# Building on a strand edge: a minibinder for a molybdenum metabolism regulator

The binder covered a surface made from the first strand of the target and a helix lying alongside it. The strand offered backbone hydrogen bonds, while the helix presented leucines bordered by arginines. The target was a bacterial molybdenum metabolism regulator, possibly a single domain of it, and the binder was a 71-residue miniprotein.

Target sequence: MLFACSLEARLPTANLARAYRIVVSEDLFGQYTVDVTFGRIGTNGTAKRYTVTEIAAVRAKLRQLLNAALSGRSPAR

Starting binder: MTFEEKVTKNGNRLFIRRFTDDDGKYIRIELRAIKKDGGTYYLRLQLNDSKKETLIELALDLIEVFKKAVQ

Here is the predicted structure of the unmutated complex.
């Protein structure tokens, strides 16, 4: 594991209980894998995987994913 | 471990902690925000310490995104 980002958002009066986890790994070929899991806290959620070739692309993807999560949106495709 | 509390410009509460984790292999940064409406937001970052010089700017970017969202 190279980098991990976890977000939890809770507002019980609005029935909000969501979790996001993003794990960045480096593979044997020097590429970066970005694994995203999201859903209601306490559930397995939905998983998505992205592969990128440079750290700048990792940075852009993480910003995109975190902004979407903080706005209550699902990760893009 | 250092714990810092700040009041944001909209009057929300932001808590920041930093520490080393997993036999010194990872730096962990935790932020917790409590908004006036009762909503709570928790951000946890872990960066591999062996790559910290490359990863710290990424962590700072994500911290900025979080701060703006809970501001």

The binder's fourth strand paired with the target's first strand, and its helix rested against the target's helix. Each mutant of the binder was made from the best design so far and compared with it. All structures and effects described here are model predictions, unverified by experiment.

## The paired strands and neighboring helices

Bearing Tyr42→Phe, Leu43→Ile and Gln46→Glu, all in the pairing strand, the binder was predicted to bind less strongly. Phe42 still lay against target Glu8, and Ile43 reached target Cys5 and Leu7. Glu46 formed a salt bridge with target Arg21 but let go of target Met1, and binder Ala59 lost target Phe3. The new charge pair may not have repaid the lost packing.

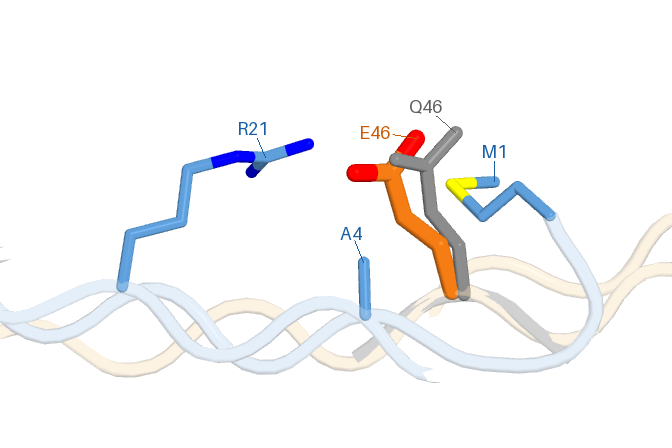
Gln46→Glu with target Met1, Ala4 and Arg21, with the old side chain in gray, the new one in orange and target residues in blue. Only one of the repeated predictions is pictured each time, with dashes for its possible hydrogen bonds; only those that persist from model to model count as bonds in the text.

For Asp37→Asn in a loop, with Leu62→Val and Phe66→Leu in the helix, the computed verdict was roughly neutral. The smaller helix residues gave up target Arg63 and Leu7, respectively, but retained their other hydrophobic partners. Binder Tyr41 picked up target Leu7 and Leu70, perhaps compensating.

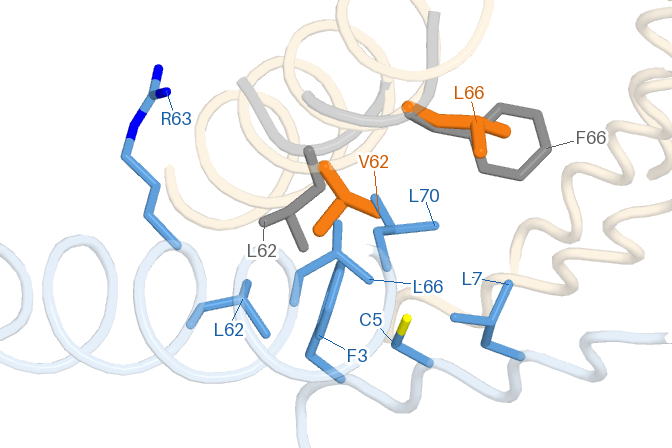
Leu62→Val and Phe66→Leu with target Phe3, Leu7, Leu62, Leu66 and Leu70.

When introduced together, Lys25→Pro in a loop, Gln46→Ile in the strand, and Glu57→Gln and Leu62→Met in the helix had little effect on predicted binding. Ile46 preserved the contact with target Met1, and flexible Met62 added target Cys5. Gln57 still touched target Arg59 without the salt bridge, suggesting that this charge pair was dispensable.

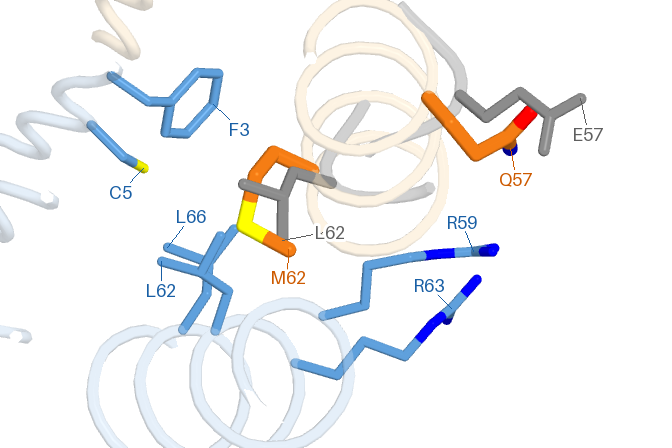
Leu62→Met and Glu57→Gln with target Phe3, Cys5, Arg59, Leu62 and Leu66.

The next mutant combined the loop mutations Asp37→Tyr and Lys51→Asn with Leu55→Trp and Leu58→Tyr in the helix, and its modelled binding was on par with the best design so far. Trp55 extended to target Ile55 and Val58. Tyr58 hydrogen-bonded to the backbone of target Ile55 but left target Phe3 and Leu62, and Asn51 lost target Leu2. The larger rings apparently redistributed contacts without a net benefit.

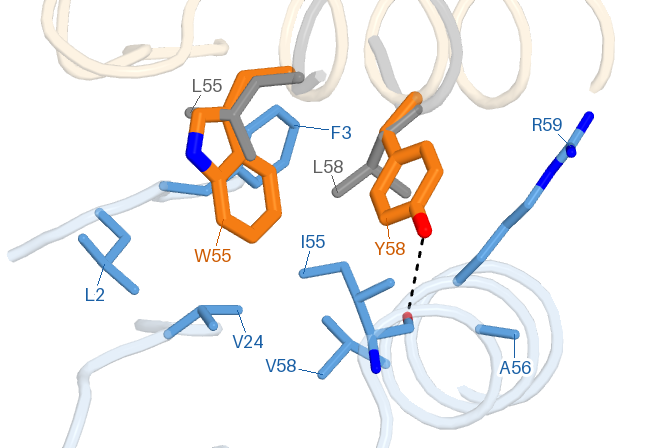
Leu58→Tyr and Leu55→Trp with target Leu2, Phe3, Ile55, Val58 and Arg59.

## The end of the helix and the flanks of the strand

With Leu43→His in the strand and Glu57→Asp and Val65→Tyr in the helix, the binder was expected to bind far less strongly. Asp57 kept the salt bridge to target Arg59, but Tyr65 exchanged target Arg63 and Leu66 for Leu70. His43 put a polar ring against target Leu7, and binder Leu47 and Leu58 both lost target Phe3. Added bulk may have disturbed the fit between the helices.

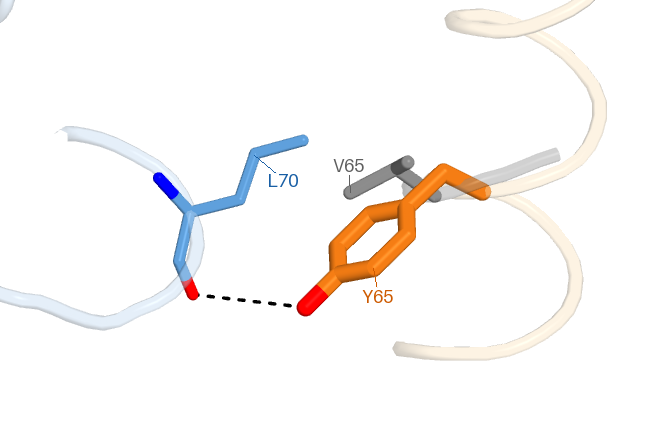
Val65→Tyr with target Leu70, the old binder laid onto the new pose.

For Tyr26→Leu in the third strand, Gly39→Ala in the fourth and Val65→Glu in the helix, the predicted effect was destabilizing. Ala39 gained target Leu11, but Leu26 lost both the tyrosine's packing against target Met1 and its hydrogen bond to that backbone. Glu65 left target Arg63 and placed a charge beside target Leu66, probably a poor match.

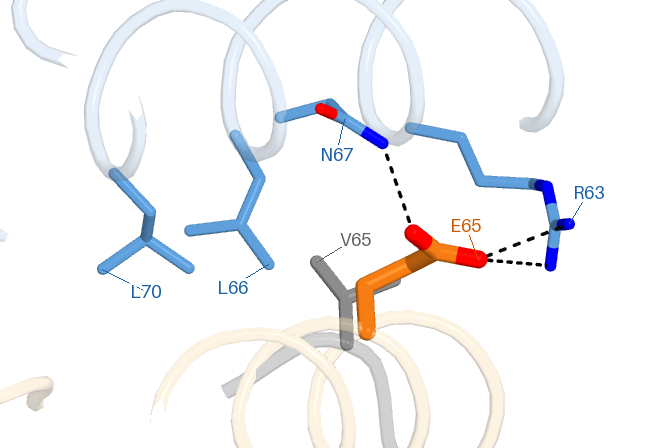
Val65→Glu with target Arg63, Leu66, Asn67 and Leu70.

Introducing Gly38→Val, Leu47→Ile and Asn48→Tyr along the pairing strand left computed binding about the same. Val38 only grazed the target, and Ile47 held on to target Phe3. Tyr48 traded a hydrogen bond to the backbone of target Met1 for packing against Met1 and Phe3, while binder Tyr26 and Gln46 lost Met1. The starting design remained the best so far.

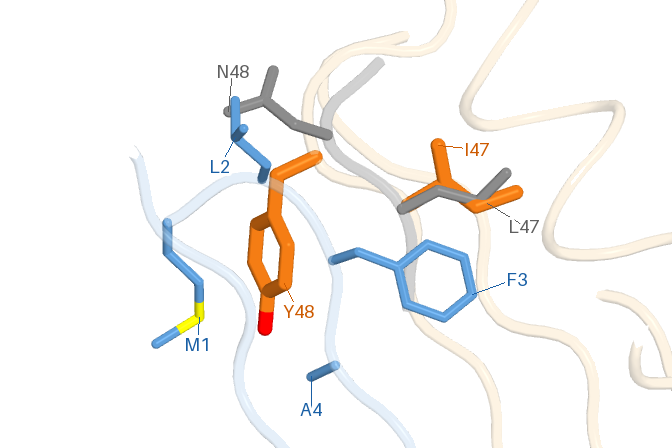
Asn48→Tyr and Leu47→Ile with target Met1, Leu2, Phe3 and Ala4.

## The middle of the strand and the helix face

The mutant with Arg44→Pro and Gln46→Ile in the strand and Leu55→Ser and Glu57→Ala in the helix had stronger predicted binding than the best design so far. Pro44 kept the backbone hydrogen bond with target Ser6, which proline can accept through its carbonyl, and Ile46 stayed against target Met1. Ser55 largely withdrew from target Leu2 and Phe3, and Ala57 from Arg59.

Binder Tyr41 gained target Leu7 and Leu70, although it had done so before in a neutral mutant. Proline's rigidity and isoleucine's preference for strands may have steadied the pairing, but no mutation was tested alone. All four were carried forward.

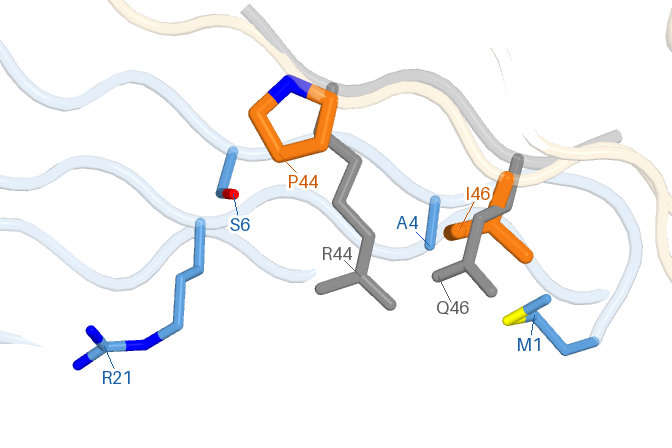
Gln46→Ile and Arg44→Pro with target Met1, Ala4, Ser6 and Arg21.

Carrying Pro44→Glu in the strand and Lys52→Leu and Leu58→Met in the helix, the binder was predicted to bind much less strongly. The pose shifted. Leu58 had bridged target Leu2 and Phe3 on the strand and Val58, Arg59 and Leu62 on the helix, whereas Met58 made no lasting contact. Leu52 found target Leu2 and Ile55, apparently too little to compensate.

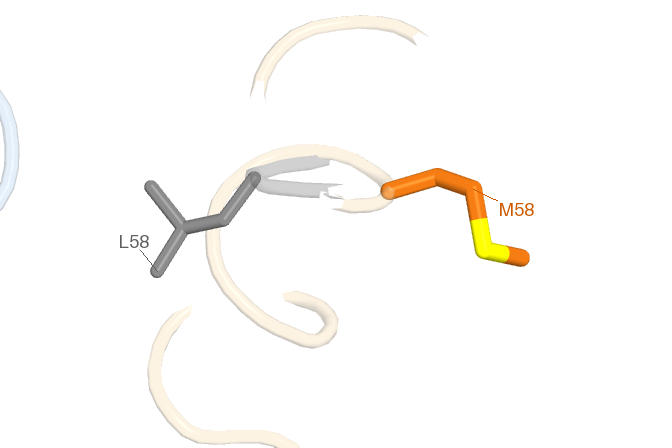
Leu58→Met, with the old binder laid onto the new pose and no target residue near enough to draw.

For Pro44→His in the strand, plus Leu58→Met, Asp61→Gln and Phe66→Trp in the helix, the modelled effect was strongly destabilizing. Met58 retained only target Arg59 and Leu62. Uncharged Gln61 lost the salt bridges to target Arg59 and Arg63, and Trp66 scarcely reached target Leu70. As in the previous mutant, binder Tyr41 lost target Leu7 and Leu70. Both mutants changed positions 44 and 58, so those effects could not be separated.

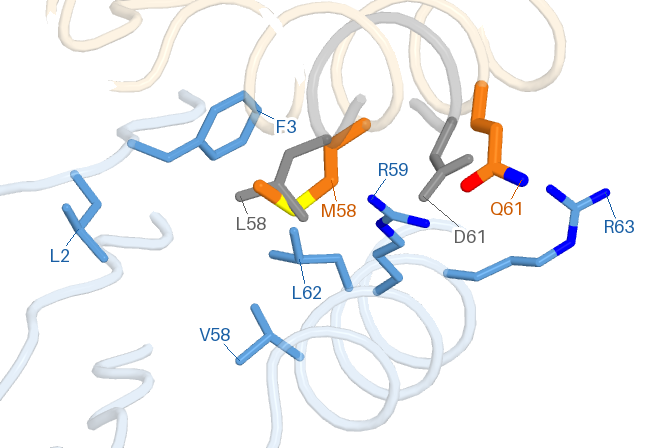
Leu58→Met and Asp61→Gln with target Leu2, Phe3, Arg59, Leu62 and Arg63.

Together, Tyr42→Lys in the strand, Lys51→Asn in the loop, and Thr54→Phe and Val65→His in the helix sharply impaired predicted binding. Lys42 kept its backbone bond to target Glu8 but lost the side-chain packing and formed no salt bridge. Asn51 gave up a salt bridge to target Glu26, and Phe54 lost target Leu2. A new hydrogen bond from His65 to target Asn67 apparently could not offset these changes.

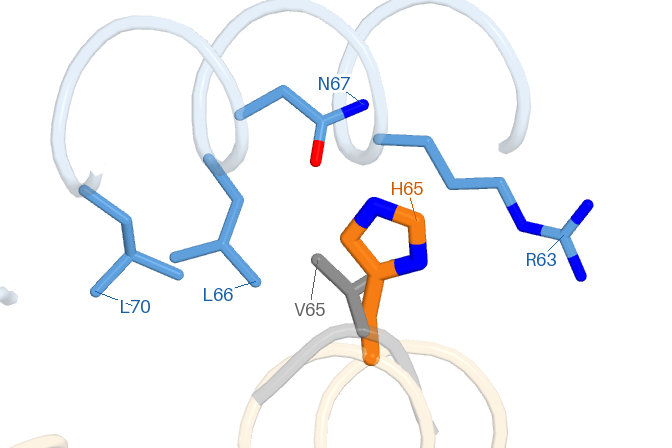
Val65→His with target Arg63, Leu66, Asn67 and Leu70.

## The start of the strand and the charged rim

With Gly39→Phe and Tyr42→Trp in the strand and Glu64→Asp in the helix, computed binding was stronger than that of the best design so far. Where glycine had hardly reached the target, Phe39 lay against target Leu11 and Leu16. Trp42 maintained the contacts with target Glu8, and Asp64 the salt bridge to target Arg63. Covering the leucines was a plausible source of the gain, though it was not isolated. All three mutations were kept.

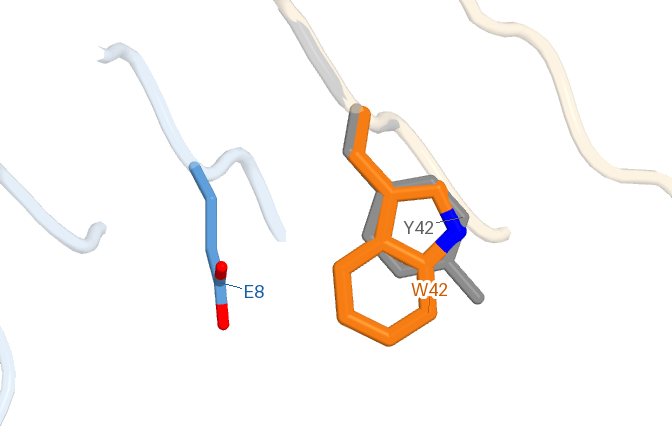
Tyr42→Trp with target Glu8.

Bearing Thr54→Asp, Ala59→Gly and Asp64→Lys, all in the helix, the binder was expected to bind far more weakly. The pose moved, and Asp54 lost threonine's contacts with target Leu2 and Ile55, hydrophobic neighbors ill suited to a charge. Lys64 abandoned the salt bridge to target Arg63. Gly59 still only brushed target Phe3, but may have loosened the helix.

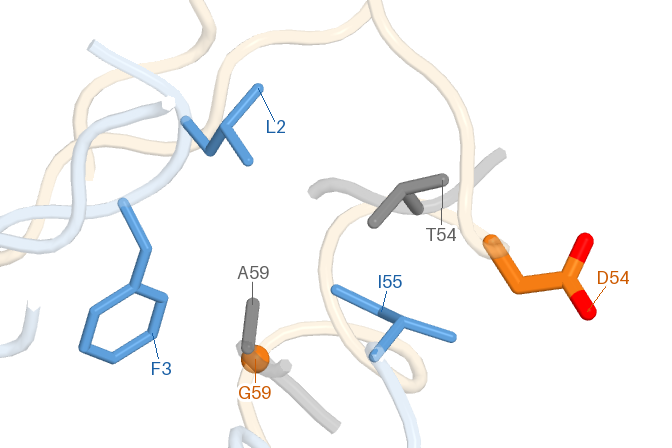
Thr54→Asp and Ala59→Gly with target Leu2, Phe3 and Ile55.

The predicted verdict on Tyr26→Ile and Trp42→Tyr in the strands, Asp37→Ile in the loop and Thr54→Leu in the helix was strongly destabilizing. Ile26 lost target Met1, and Leu54 exchanged target Leu2 for Tyr32. Tyr42 lost its backbone bond to target Glu8, binder Thr40 its bond to target Arg10, and binder Phe39 its leucine contacts. Tyrosine had paired normally at 42 earlier, so it was unlikely to explain this unzipping alone.

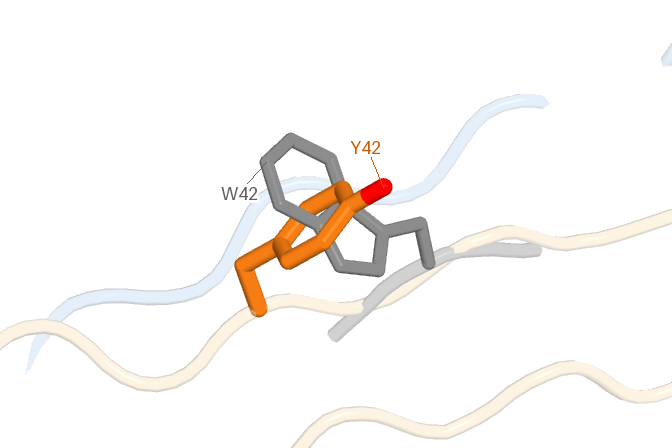
Trp42→Tyr, with the old binder laid onto the new pose and no target residue within drawing range.

When introduced together, Asp37→Glu in the loop, Leu45→Val in the strand, and Asp61→Ala and Leu62→Phe in the helix greatly reduced modelled binding. Val45 still touched target Phe3, but Ala61 lost the salt bridges to target Arg59 and Arg63. Phe62 no longer met target Leu62, perhaps because a rigid ring fitted less well than the aliphatic residues tried there.

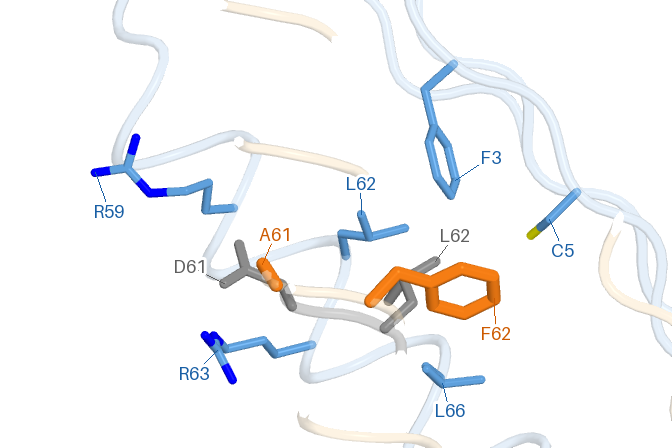
Leu62→Phe and Asp61→Ala with target Phe3, Arg59, Leu62, Arg63 and Leu66.

The mutant with Tyr41→His and Trp42→Phe in the strand and Lys51→Glu in the loop had far weaker predicted binding than the best design so far. His41 hydrogen-bonded to the backbone of target Leu70 but lost target Leu7, while Phe42 kept its hold on target Glu8. Reversing the charge at 51 removed the salt bridge to target Glu26 and most of the contact with target Leu2, and may have added repulsion.

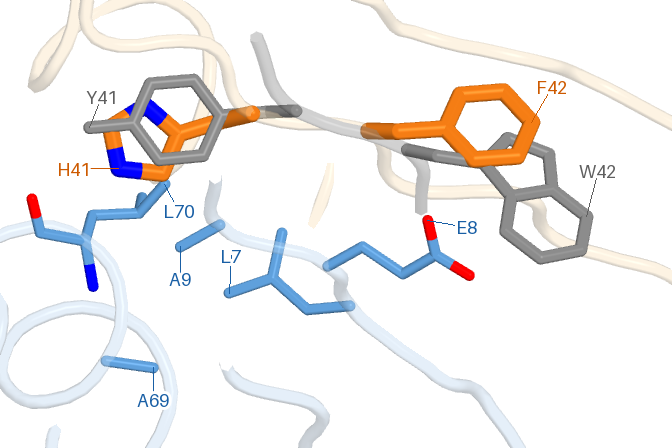
Tyr41→His and Trp42→Phe with target Leu7, Glu8, Ala9 and Leu70.

## The hydrophobic center

With Trp42→Tyr, Pro44→Arg and Leu45→Met in the strand and Leu62→Glu in the helix, the binder was predicted to bind far less strongly. The model could not place it reliably, so no new contacts could be read. Binder Leu62 had sat among target Phe3, Cys5, Leu62 and Leu66, where burying a carboxylate would probably be costly.

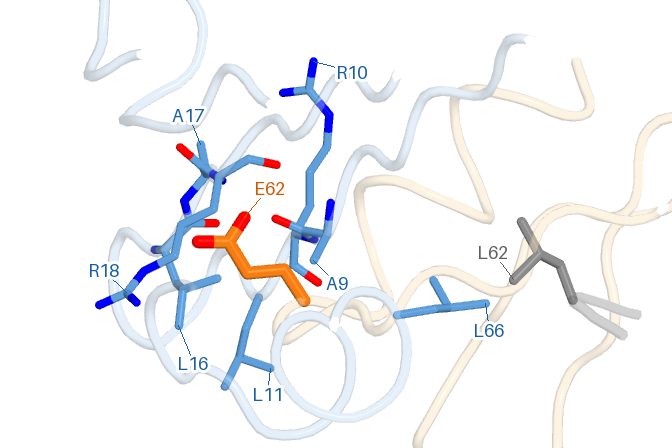
Leu62→Glu with target residues including Ala9, Leu11, Leu16 and Leu66, the mutant laid onto the earlier design's pose.

For Leu45→Phe in the strand, with Leu58→Thr, Ala59→Met and Leu62→Arg in the helix, the computed effect was severely destabilizing. Again the binding position was uncertain. All three replaced leucines had touched target Phe3, and the mutations likely crowded that patch while making it more polar.

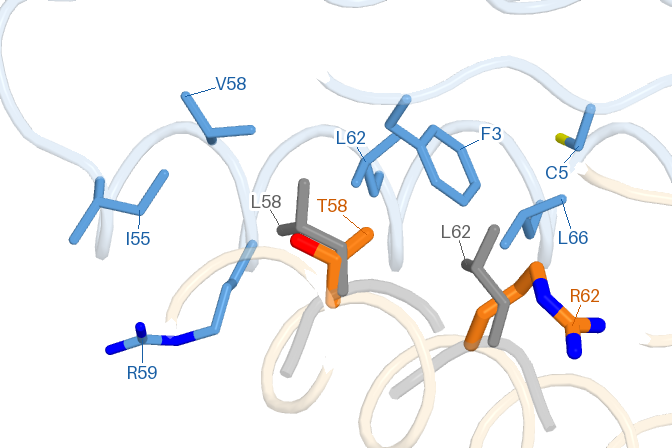
Leu62→Arg and Leu58→Thr with target Phe3, Cys5, Val58, Leu62 and Leu66.

Introducing Trp42→Leu in the strand and Ser55→Thr and Leu62→Met in the helix made little difference to predicted binding. Leu42 preserved the contacts with target Glu8, suggesting that a ring was not essential. Thr55 reached target Leu2 as binder Thr54 and Leu58 lost it. Met62 kept leucine's partners and added target Arg63. These mutations were not adopted.

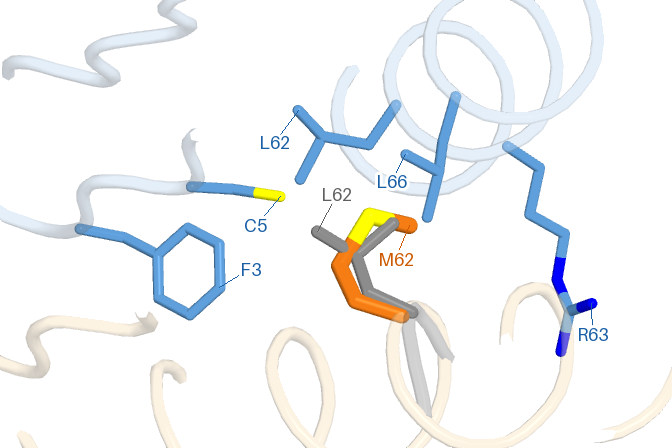
Leu62→Met with target Phe3, Cys5, Leu62, Arg63 and Leu66.

## The whole interface

The best design overall carried Gly39→Phe, Tyr42→Trp, Arg44→Pro, Gln46→Ile, Leu55→Ser, Glu57→Ala and Glu64→Asp. It was predicted to bind more strongly than the starting design, and its interface was modelled with confidence.

Final binder: MTFEEKVTKNGNRLFIRRFTDDDGKYIRIELRAIKKDGFTYWLPLILNDSKKETSIALALDLIDVFKKAVQ

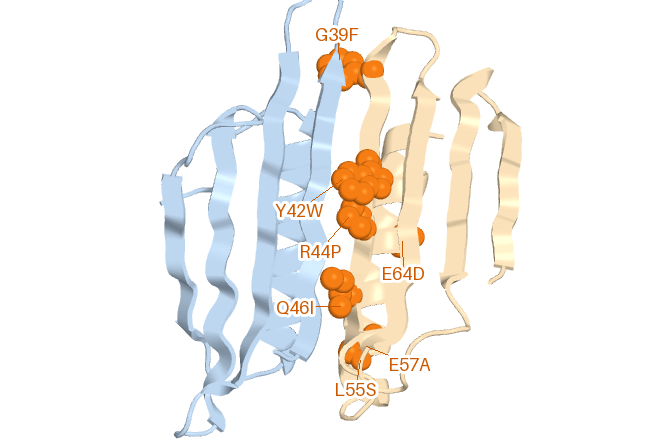
The final complex, with the target in pale blue, the binder in pale orange and the side chains that differ from the start as orange spheres.

Because mutations always came in groups, preferences at single positions remain inferences. The predictions favored a binder strand whose positions 40, 42, 44, 46 and 48 paired with the backbone of target Arg10, Glu8, Ser6, Ala4 and Leu2. The best combination had Pro44 and Ile46, with Phe39 covering target Leu11 and Leu16, Tyr41 against target Leu7 and Leu70, and tryptophan or leucine at 42.

At the center, they favored binder Leu45 and Leu58 against target Phe3 and an aliphatic side chain at 62. Tyrosine was tolerated at 58, but methionine appeared only in much weaker mutants. Around the rim, they favored binder Tyr26 by target Met1, compact Thr54 and Val65, Lys51 by target Glu26, and acids at 61 and 64 facing the target's arginines.

The predictions argued against a charge at binder position 62, bulky or charged residues at 54 and 65, and giving up hydrophobic packing for an extra polar contact.